Researcher: What surface does this minibinder cover? The target is a DNA-directed RNA polymerase from a Micrarchaeota archaeon, possibly just one domain of it.

Target sequence: MSLVYRVVEVEEYVRIPPSMLKMNKEEAVKEVLISQYKNKYTDAFGLVLDIIDIKVEQENVIVINDPKIYFKTRFKILSFTIDRREVMLGIVKDIVDYGAFVLIGPFEGLVNIAQISDEKFTFNKEKKRLENADKTKTVEIGDKLYVKVGTVSMRDGPAKAKISLSCRGPGLGNLKWIEEIQTPKNSKKGRSK

Starting binder, 63 residues: MIRTYPINRVFVMKDGKVELYSLSDDVENEGMSEEELKRKYGDLLRKFSFNEYDFYVLIDLRR

Predicted starting complex, target first:
């Protein structure tokens, strides 16, 4: 199972600027850690969403040949990691002519219209949805999709991450299609009820 | 880094109502308001915001 949201416990020497030495020690460390970590994406932590449970274990640590002042600190990082190897659950946020914008955790990705299904889909502007030829399958705002992450680009920061997604292949697609596939296999037999 | 704890439940707000996200089979909380979530889970609930969304994370590290 993927560990997309997690809490990571960390012990670290945190450098405290001299101007902050008059502050409450936990408040000073929190300000530094928030500036250093929050809303940044790294391989070690993924996207850091919050810093919690800060405990200063040792104040005013002086390191040999280093004139800076450190607090030895234990804290927890709340994080989210994009897992390119796992199926993820997404919620359709918006639909445009070239695809669907899908919320995956705190990130937004795009399912290109060619990646919705092995079937061809087209955009219905009036109903603001994607649909196949006979309209038996649709994608609408609010639908839940099983998706797989393709490419991830964070050149402009994690808030503006560009993420490609796919719904093509086994186990992917709109959750409502899975339910419909199980129910209407007899629709061609023309029952009049 | 000392230890890593998985998070089992995250709630995403849309239009003031909970949509279940990280555990799709947890339907009992769907549609709840922020007030209802806080009443049910109390101090175990942590709120954060990213972009235009509010996320509510249930953090129970006692296991």
């Amino acid at each position: 199972m993927s560990l997309v949201y997690r809490v990571v416990e960390v012990e670290e020497y945190v450098r405290i600027p001299p101007s902050m030495l008059k502050m409450n020690k936990e408040e000073a460390v929190k300000e530094v850690l928030i500036s250093q970590y929050k809303n940044k994406y790294t391989d070690a932590f993924g996207l850091v969403l919050d810093i919690i449970d800060i405990k200063v274990e040792q104040e005013n640590v002086i390191v040999i040949n280093d004139p800076k002042i450190y607090f030895k600190t234990r804290f927890k990082i709340l994080s989210f990691t994009i897992d390119r190897r796992e199926v993820m659950l997404g919620i359709v946020k918006d639909i445009v002519d070239y695809g669907a914008f899908v919320l995956i955790g705190p990130f937004e990705g795009l399912v290109n219209i060619a990646q919705i299904s092995d079937e061809k889909f087209t955009f219905n502007k009036e109903k603001k949805r994607l649909e196949n030829a006979d309209k038996t399958k649709t994608v609408e705002i609010g639908d839940k999709l099983y998706v797989k992450v393709g490419t991830v680009s964070m050149r402009d920061g994690p808030a503006k991450a560009k993420i490609s997604l796919s719904c093509r292949g086994p186990g992917l697609g709109n959750l409502k299609w899975i339910e419909e596939i199980q129910t209407p296999k007899n629709s061609k037999k023309g029952r009049s009820k | 880094m000392i230890r890593t704890y998985p998070i089992n439940r995250v709630f995403v707000m849309k239009d003031g109502k909970v949509e279940l996200y990280s555990l799709s089979d947890d339907v009992e909380n769907e549609g709840m308001s922020e007030e209802e979530l806080k009443r049910k889970y109390g101090d175990l609930l942590r709120k954060f915001s990213f972009n235009e969304y509010d996320f509510y994370v249930l953090i129970d590290l006692r296991r």

Modeller: It covers mostly strands and some adjoining loops. The binder's first strand pairs backbone to backbone with target Y5, V7 and E9. Binder F48, F50, Y53 and F55 lie across a largely nonpolar surface that includes target L47, L49, L103 and P106. Nothing here is measured in a lab: the structures and the effects of substitutions are all computed predictions.

Researcher: With the starting binder as the reference, meaning the best design so far, what do Y5→R and E19→R do?

Modeller: They are predicted to weaken binding. Binder Y5 pairs with and rests against target V7, while E19, in the third strand, has no stable partner. Trading an aromatic ring for a charge beside valine may be costly, but this design cannot be placed reliably, and neither substitution is isolated.

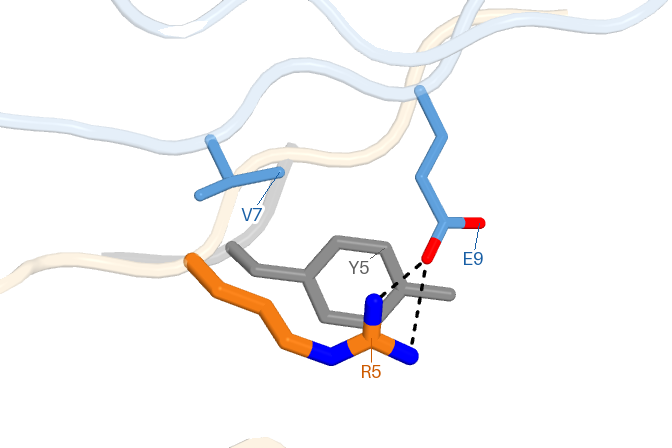
Binder Y5→R near target V7 and E9, with the old side chain gray, the new one orange and target residues blue. Throughout, dashed lines are the polar contacts of just the one model drawn; a bond that most other predictions lack is treated as absent in the text.

Researcher: What about M1→H with K14→Q?

Modeller: Computed binding is essentially unchanged, so the reference stays. Binder M1 lies against target V8 and F45, whereas H1 only grazes target E9 through E11. In the second strand, Q14 gains a hydrogen bond to target K93, while binder E52 loses its salt bridge to that lysine. Gains and losses may cancel.

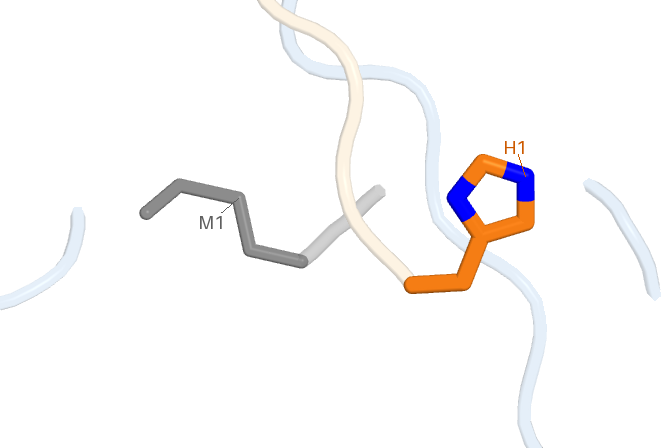
Binder M1→H, with the old binder laid onto the new pose and no target residue close enough to draw.

Researcher: And E30→I, R46→K and F50→L together?

Modeller: Computed binding drops sharply. Binder F50, in the fourth strand, touches target N39, L47, P106, P158 and A159, while E30 and R46 have little or no contact. Leucine might fit that patch poorly, but with three substitutions and no dependable pose, the cause stays open.

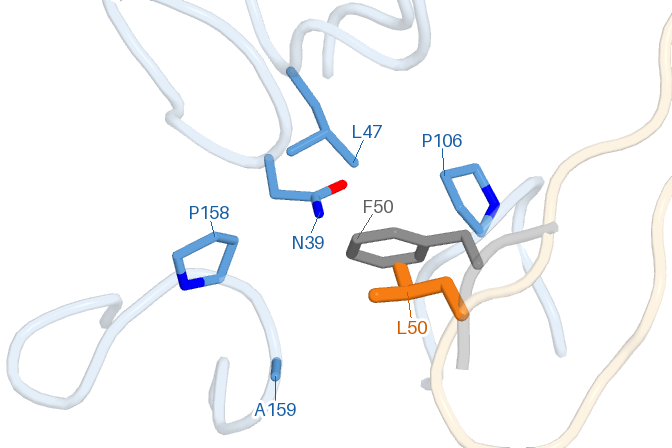
Binder F50→L with target N39, L47, P106, P158 and A159.

Researcher: How does a design with Y5→W and I59→P fare?

Modeller: It is predicted to strengthen binding and becomes the reference. Binder W5 keeps the backbone hydrogen bond and packing with target V7, and also reaches target E9 and K76. Loop residue 59 goes from brushing target I52 to brushing V7 and L78. The broader indole ring is a plausible contributor, though proline could also help by stiffening the loop.

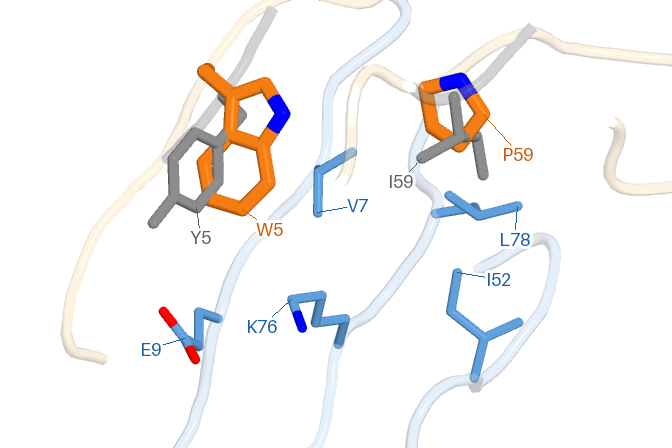
Binder Y5→W and I59→P with target V7, E9, I52, K76 and L78.

Researcher: What does R46→M do alone?

Modeller: Computed binding goes down. In this reference, binder R46, on the fourth strand, lies against target I52 and forms a salt bridge with target D53. Methionine preserves the packing but cannot pair with the acid, which suggests that the positive charge matters. Binder N51 also loses a hydrogen bond.

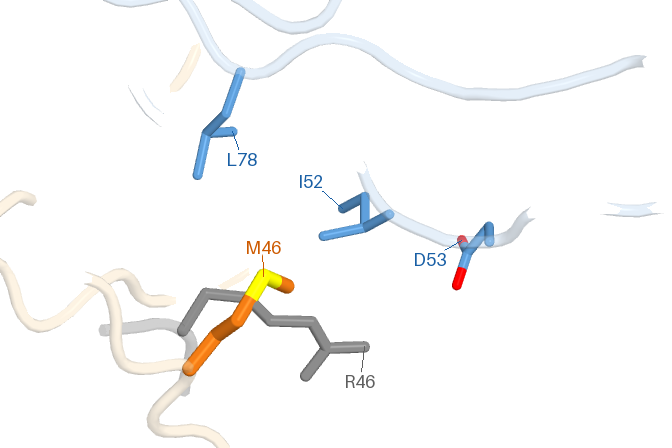
Binder R46→M beside target I52, D53 and L78.

Researcher: What happens with S24→T and P59→W?

Modeller: The pair is predicted to weaken binding. Both lie in binder loops, where S24 has no lasting target contact and P59 only skims target V7 and L78. Tryptophan may be too bulky there or may alter the loop, but the new pose is too uncertain to tell.

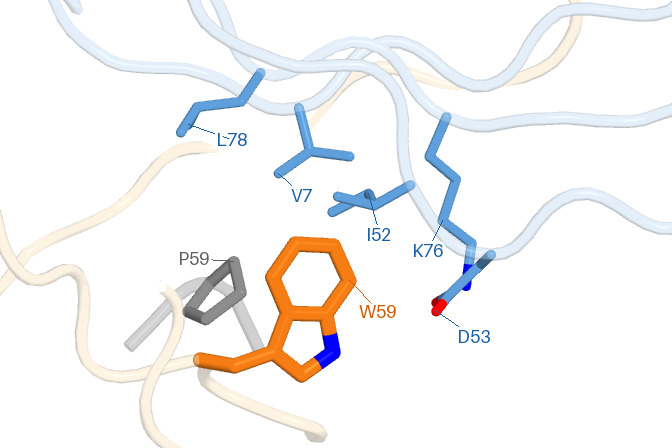
Binder P59→W among target V7, I52, D53, K76 and L78.

Researcher: And N51→D with V57→I?

Modeller: Computed binding falls steeply. Binder N51, in a loop, hydrogen-bonds to the backbone of target A159, and V57, in the fifth strand, lightly touches target L78. Aspartate lacks asparagine's side-chain hydrogen-bond donor and adds a charge, which could matter. Without a trustworthy pose, though, isoleucine's extra bulk remains a candidate too.

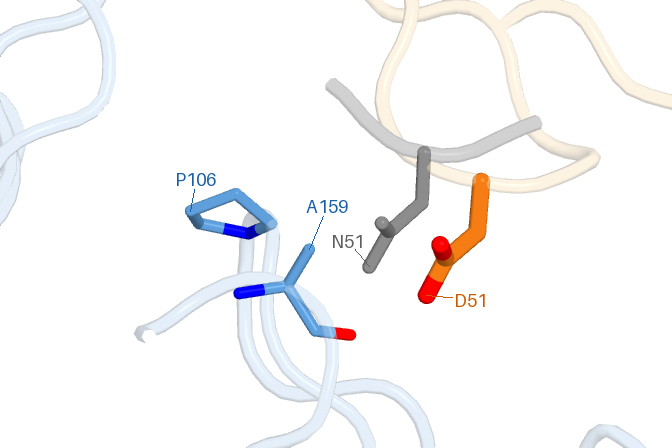
Binder N51→D near target P106 and A159.

Researcher: What about L23→S by itself?

Modeller: Computed binding goes up, and S23 is carried forward. This loop position goes from no steady contact to a glancing one with target M1, which explains little. Elsewhere, binder T4 gains a hydrogen bond to the target V7 backbone and E19 a salt bridge with target K93, while F50 leaves target P158 and A159. The benefit may come from a shift in how the binder sits.

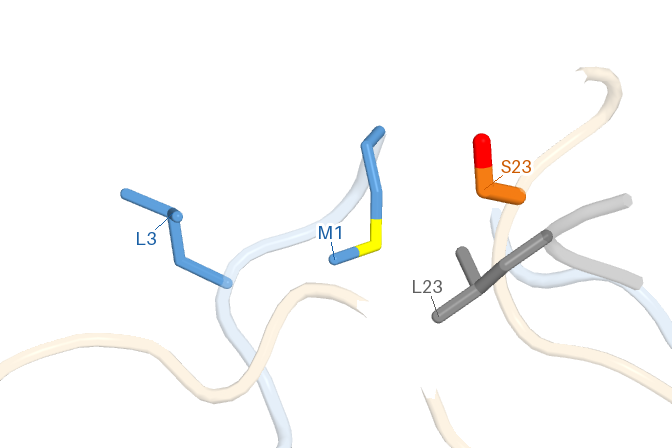
Binder L23→S with target M1 and L3.

Researcher: How do P6→N, R9→N and F50→M compare with that reference?

Modeller: Together they are predicted to strengthen binding, and all are kept. Binder N6 touches target L3 as proline does, and loop position 9 still has no stable partner. M50 retains target L47 and P106 but gives up N39 and L49. Binder E19 trades target K93 for a backbone hydrogen bond with K144. Removing proline may relax the first strand, or flexible methionine may settle more easily, but the credit cannot be divided.

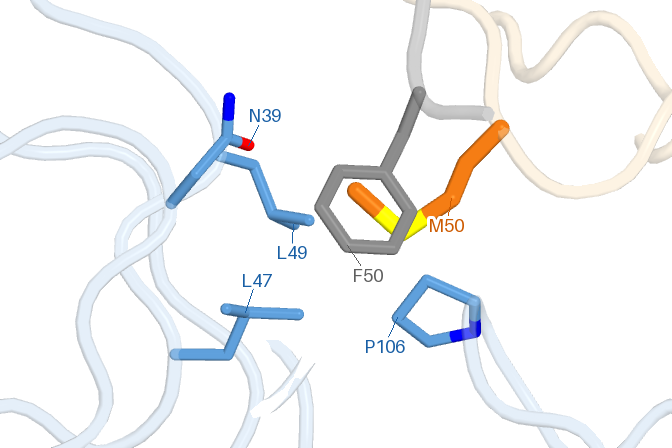
Binder F50→M with target N39, L47, L49 and P106.

Researcher: What comes of E19→D and S22→N?

Modeller: Computed binding goes down. In the binder's third strand, D19 keeps the backbone hydrogen bond with target K144 and adds a salt bridge to it, while position 22 still only grazes the target's N-terminus. However, binder E30 loses its own bridge to K144, and F55 loses target L103. The new charge pair seems merely to replace an existing one.

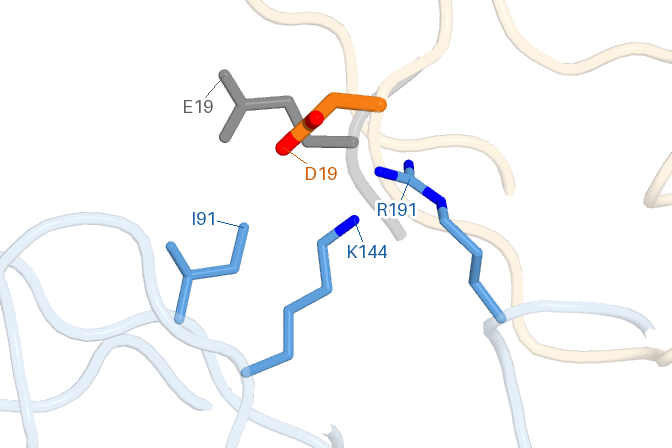
Binder E19→D near target I91, K144 and R191.

Researcher: And if E19→D comes with Y53→F instead?

Modeller: That is predicted to weaken binding greatly. D19 again takes target K144 from binder E30. In the fifth strand, Y53 rests on target K93 and L103, but F53 keeps only L103, which binder N51 and F55 both lose. The steeper fall than with S22→N suggests that the tyrosine hydroxyl is useful beside the lysine, although Y53→F is not seen alone.

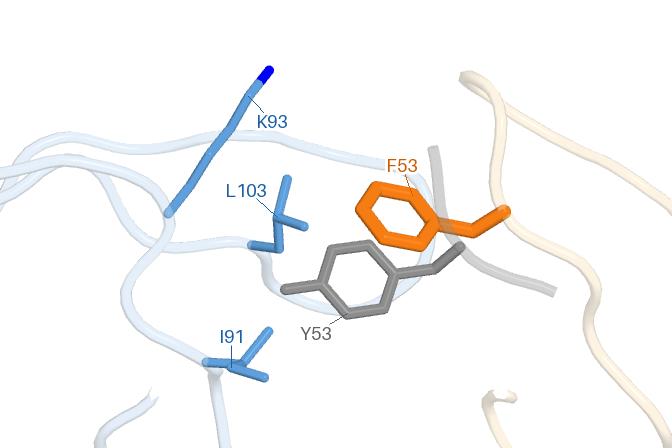
Binder Y53→F with target I91, K93 and L103.

Researcher: What is the effect of N29→F with E52→D?

Modeller: Computed binding rises, making this the reference. Both are binder loop positions. Residue 29 has no persistent target contact before or after, and shortening E52 removes a faint touch on target K93. The contacts do not explain the gain.

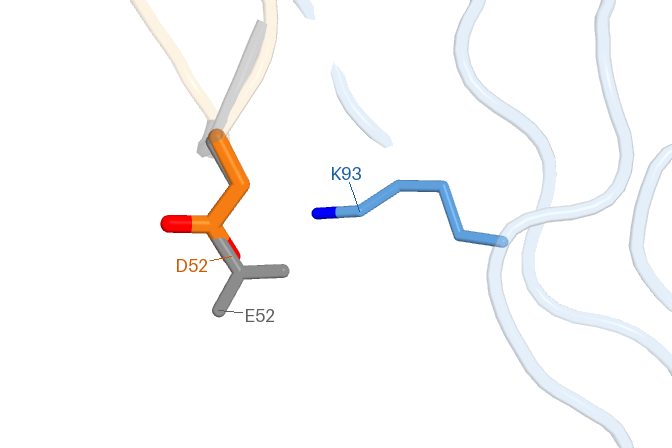
Binder E52→D near target K93.

Researcher: How about I2→L, N6→D and F55→M?

Modeller: Predicted binding is much weaker. Binder L2 keeps the same partners as I2, and D6 still touches target L3 while adding S2. The clearest change is in the fifth strand: F55 covers target L103, G105 and P106, whereas M55 meets target Y5 instead. Binder Y53 also loses target K93. A flat ring probably suits that patch better, though the other substitutions may contribute.

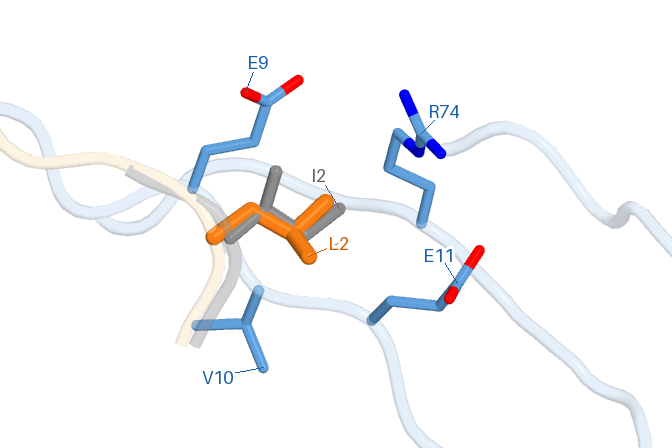
Binder I2→L with target E9, V10, E11 and R74.

Researcher: And I2→A, L20→M and Y53→I?

Modeller: Computed binding goes down a long way. Binder I2 pairs with the backbone of target E9 and also contacts V10, E11 and R74, while A2 merely skims target V8 and E9. Y53 spans target I91, K93 and L103, but I53 hardly reaches L103. In the third strand, M20 keeps target L89 and I91 and exchanges K144 for G90. Lost packing at binder positions 2 and 53 is a likely explanation, though their shares are unknown.

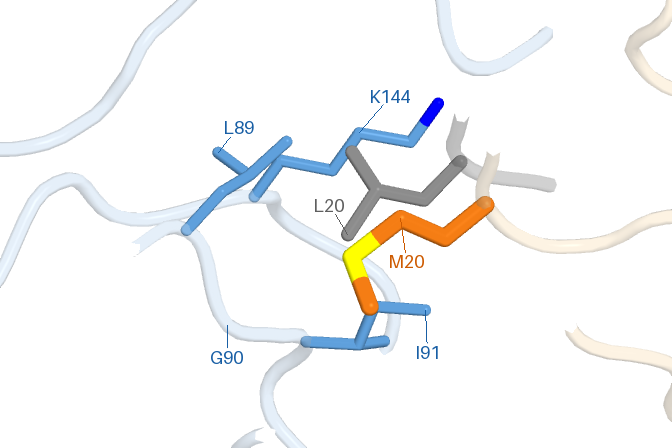
Binder L20→M with target L89, G90, I91 and K144.

Researcher: What does W5→N do on its own?

Modeller: It is predicted to weaken binding severely. Binder N5 retains the backbone hydrogen bond with target V7 but loses tryptophan's packing against target V7 and K76. Binder F55 also comes away from target L103 and P106. Strand pairing appears insufficient here without a large ring to cover the valine and the lysine's hydrocarbon stem.

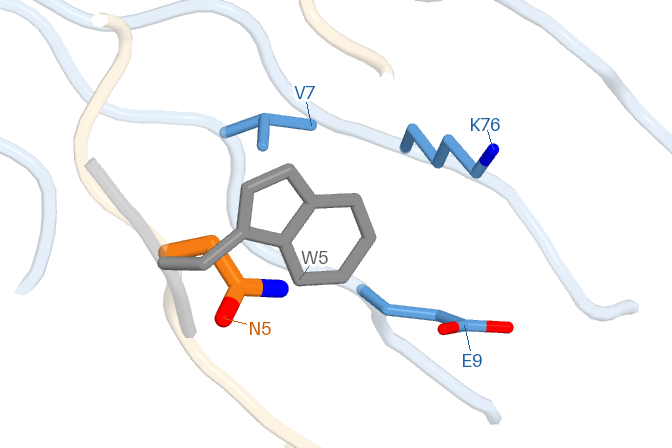
Binder W5→N beside target V7, E9 and K76.

Researcher: What about R3→I, I7→G and R46→V?

Modeller: Computed binding drops heavily, and no reliable pose emerges. In the reference, binder R3 and R46 form salt bridges with target E9 and D53, respectively, and I7 lies along target Y5, R6 and V7. The substitutions remove both charges and put flexible glycine at the end of the paired strand. Any of these could contribute.

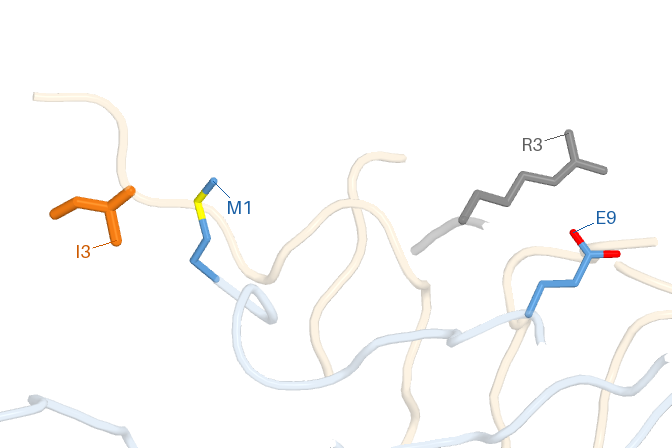
Binder R3→I near target M1 and E9, with the variant laid onto the earlier design's pose.

Researcher: Which design is best overall?

Modeller: The one carrying Y5→W, P6→N, R9→N, L23→S, N29→F, F50→M, E52→D and I59→P. Its predicted binding is far stronger than the starting binder's, and its interface is modelled with confidence.

Its sequence: MIRTWNINNVFVMKDGKVELYSSSDDVEFEGMSEEELKRKYGDLLRKFSMNDYDFYVLPDLRR

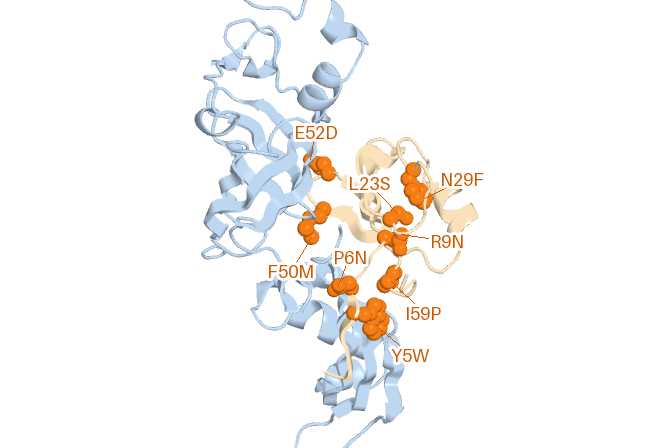
The whole final complex, with the target pale blue, the binder pale orange and side chains that differ from the start as orange spheres.

Researcher: So what does this target want from a binder?

Modeller: The predictions favor a strand paired with target Y5, V7 and E9, carrying substantial nonpolar side chains at binder positions 2 and 7 and a large aromatic, here tryptophan, at 5. They also favor arginine at 46 facing target D53. Single substitutions support W5 and R46, along with serine over leucine at 23; the other preferences are inferred from contacts and grouped changes.

Across the neighbouring surface, the favored binder has tyrosine at 53 against target I91, K93 and L103, and phenylalanine at 55 over target L103, G105 and P106. Nonpolar L20, F48 and M50 cover target L89, L49 and L47, respectively, while binder R3 and E30 pair with the opposite charges of target E9 and K144.

The predictions argue against a small polar residue at binder position 5 or removing the charge at 46. More tentatively, they disfavor shrinking positions 2 and 7, replacing Y53 or F55, and adding a salt bridge that only displaces another.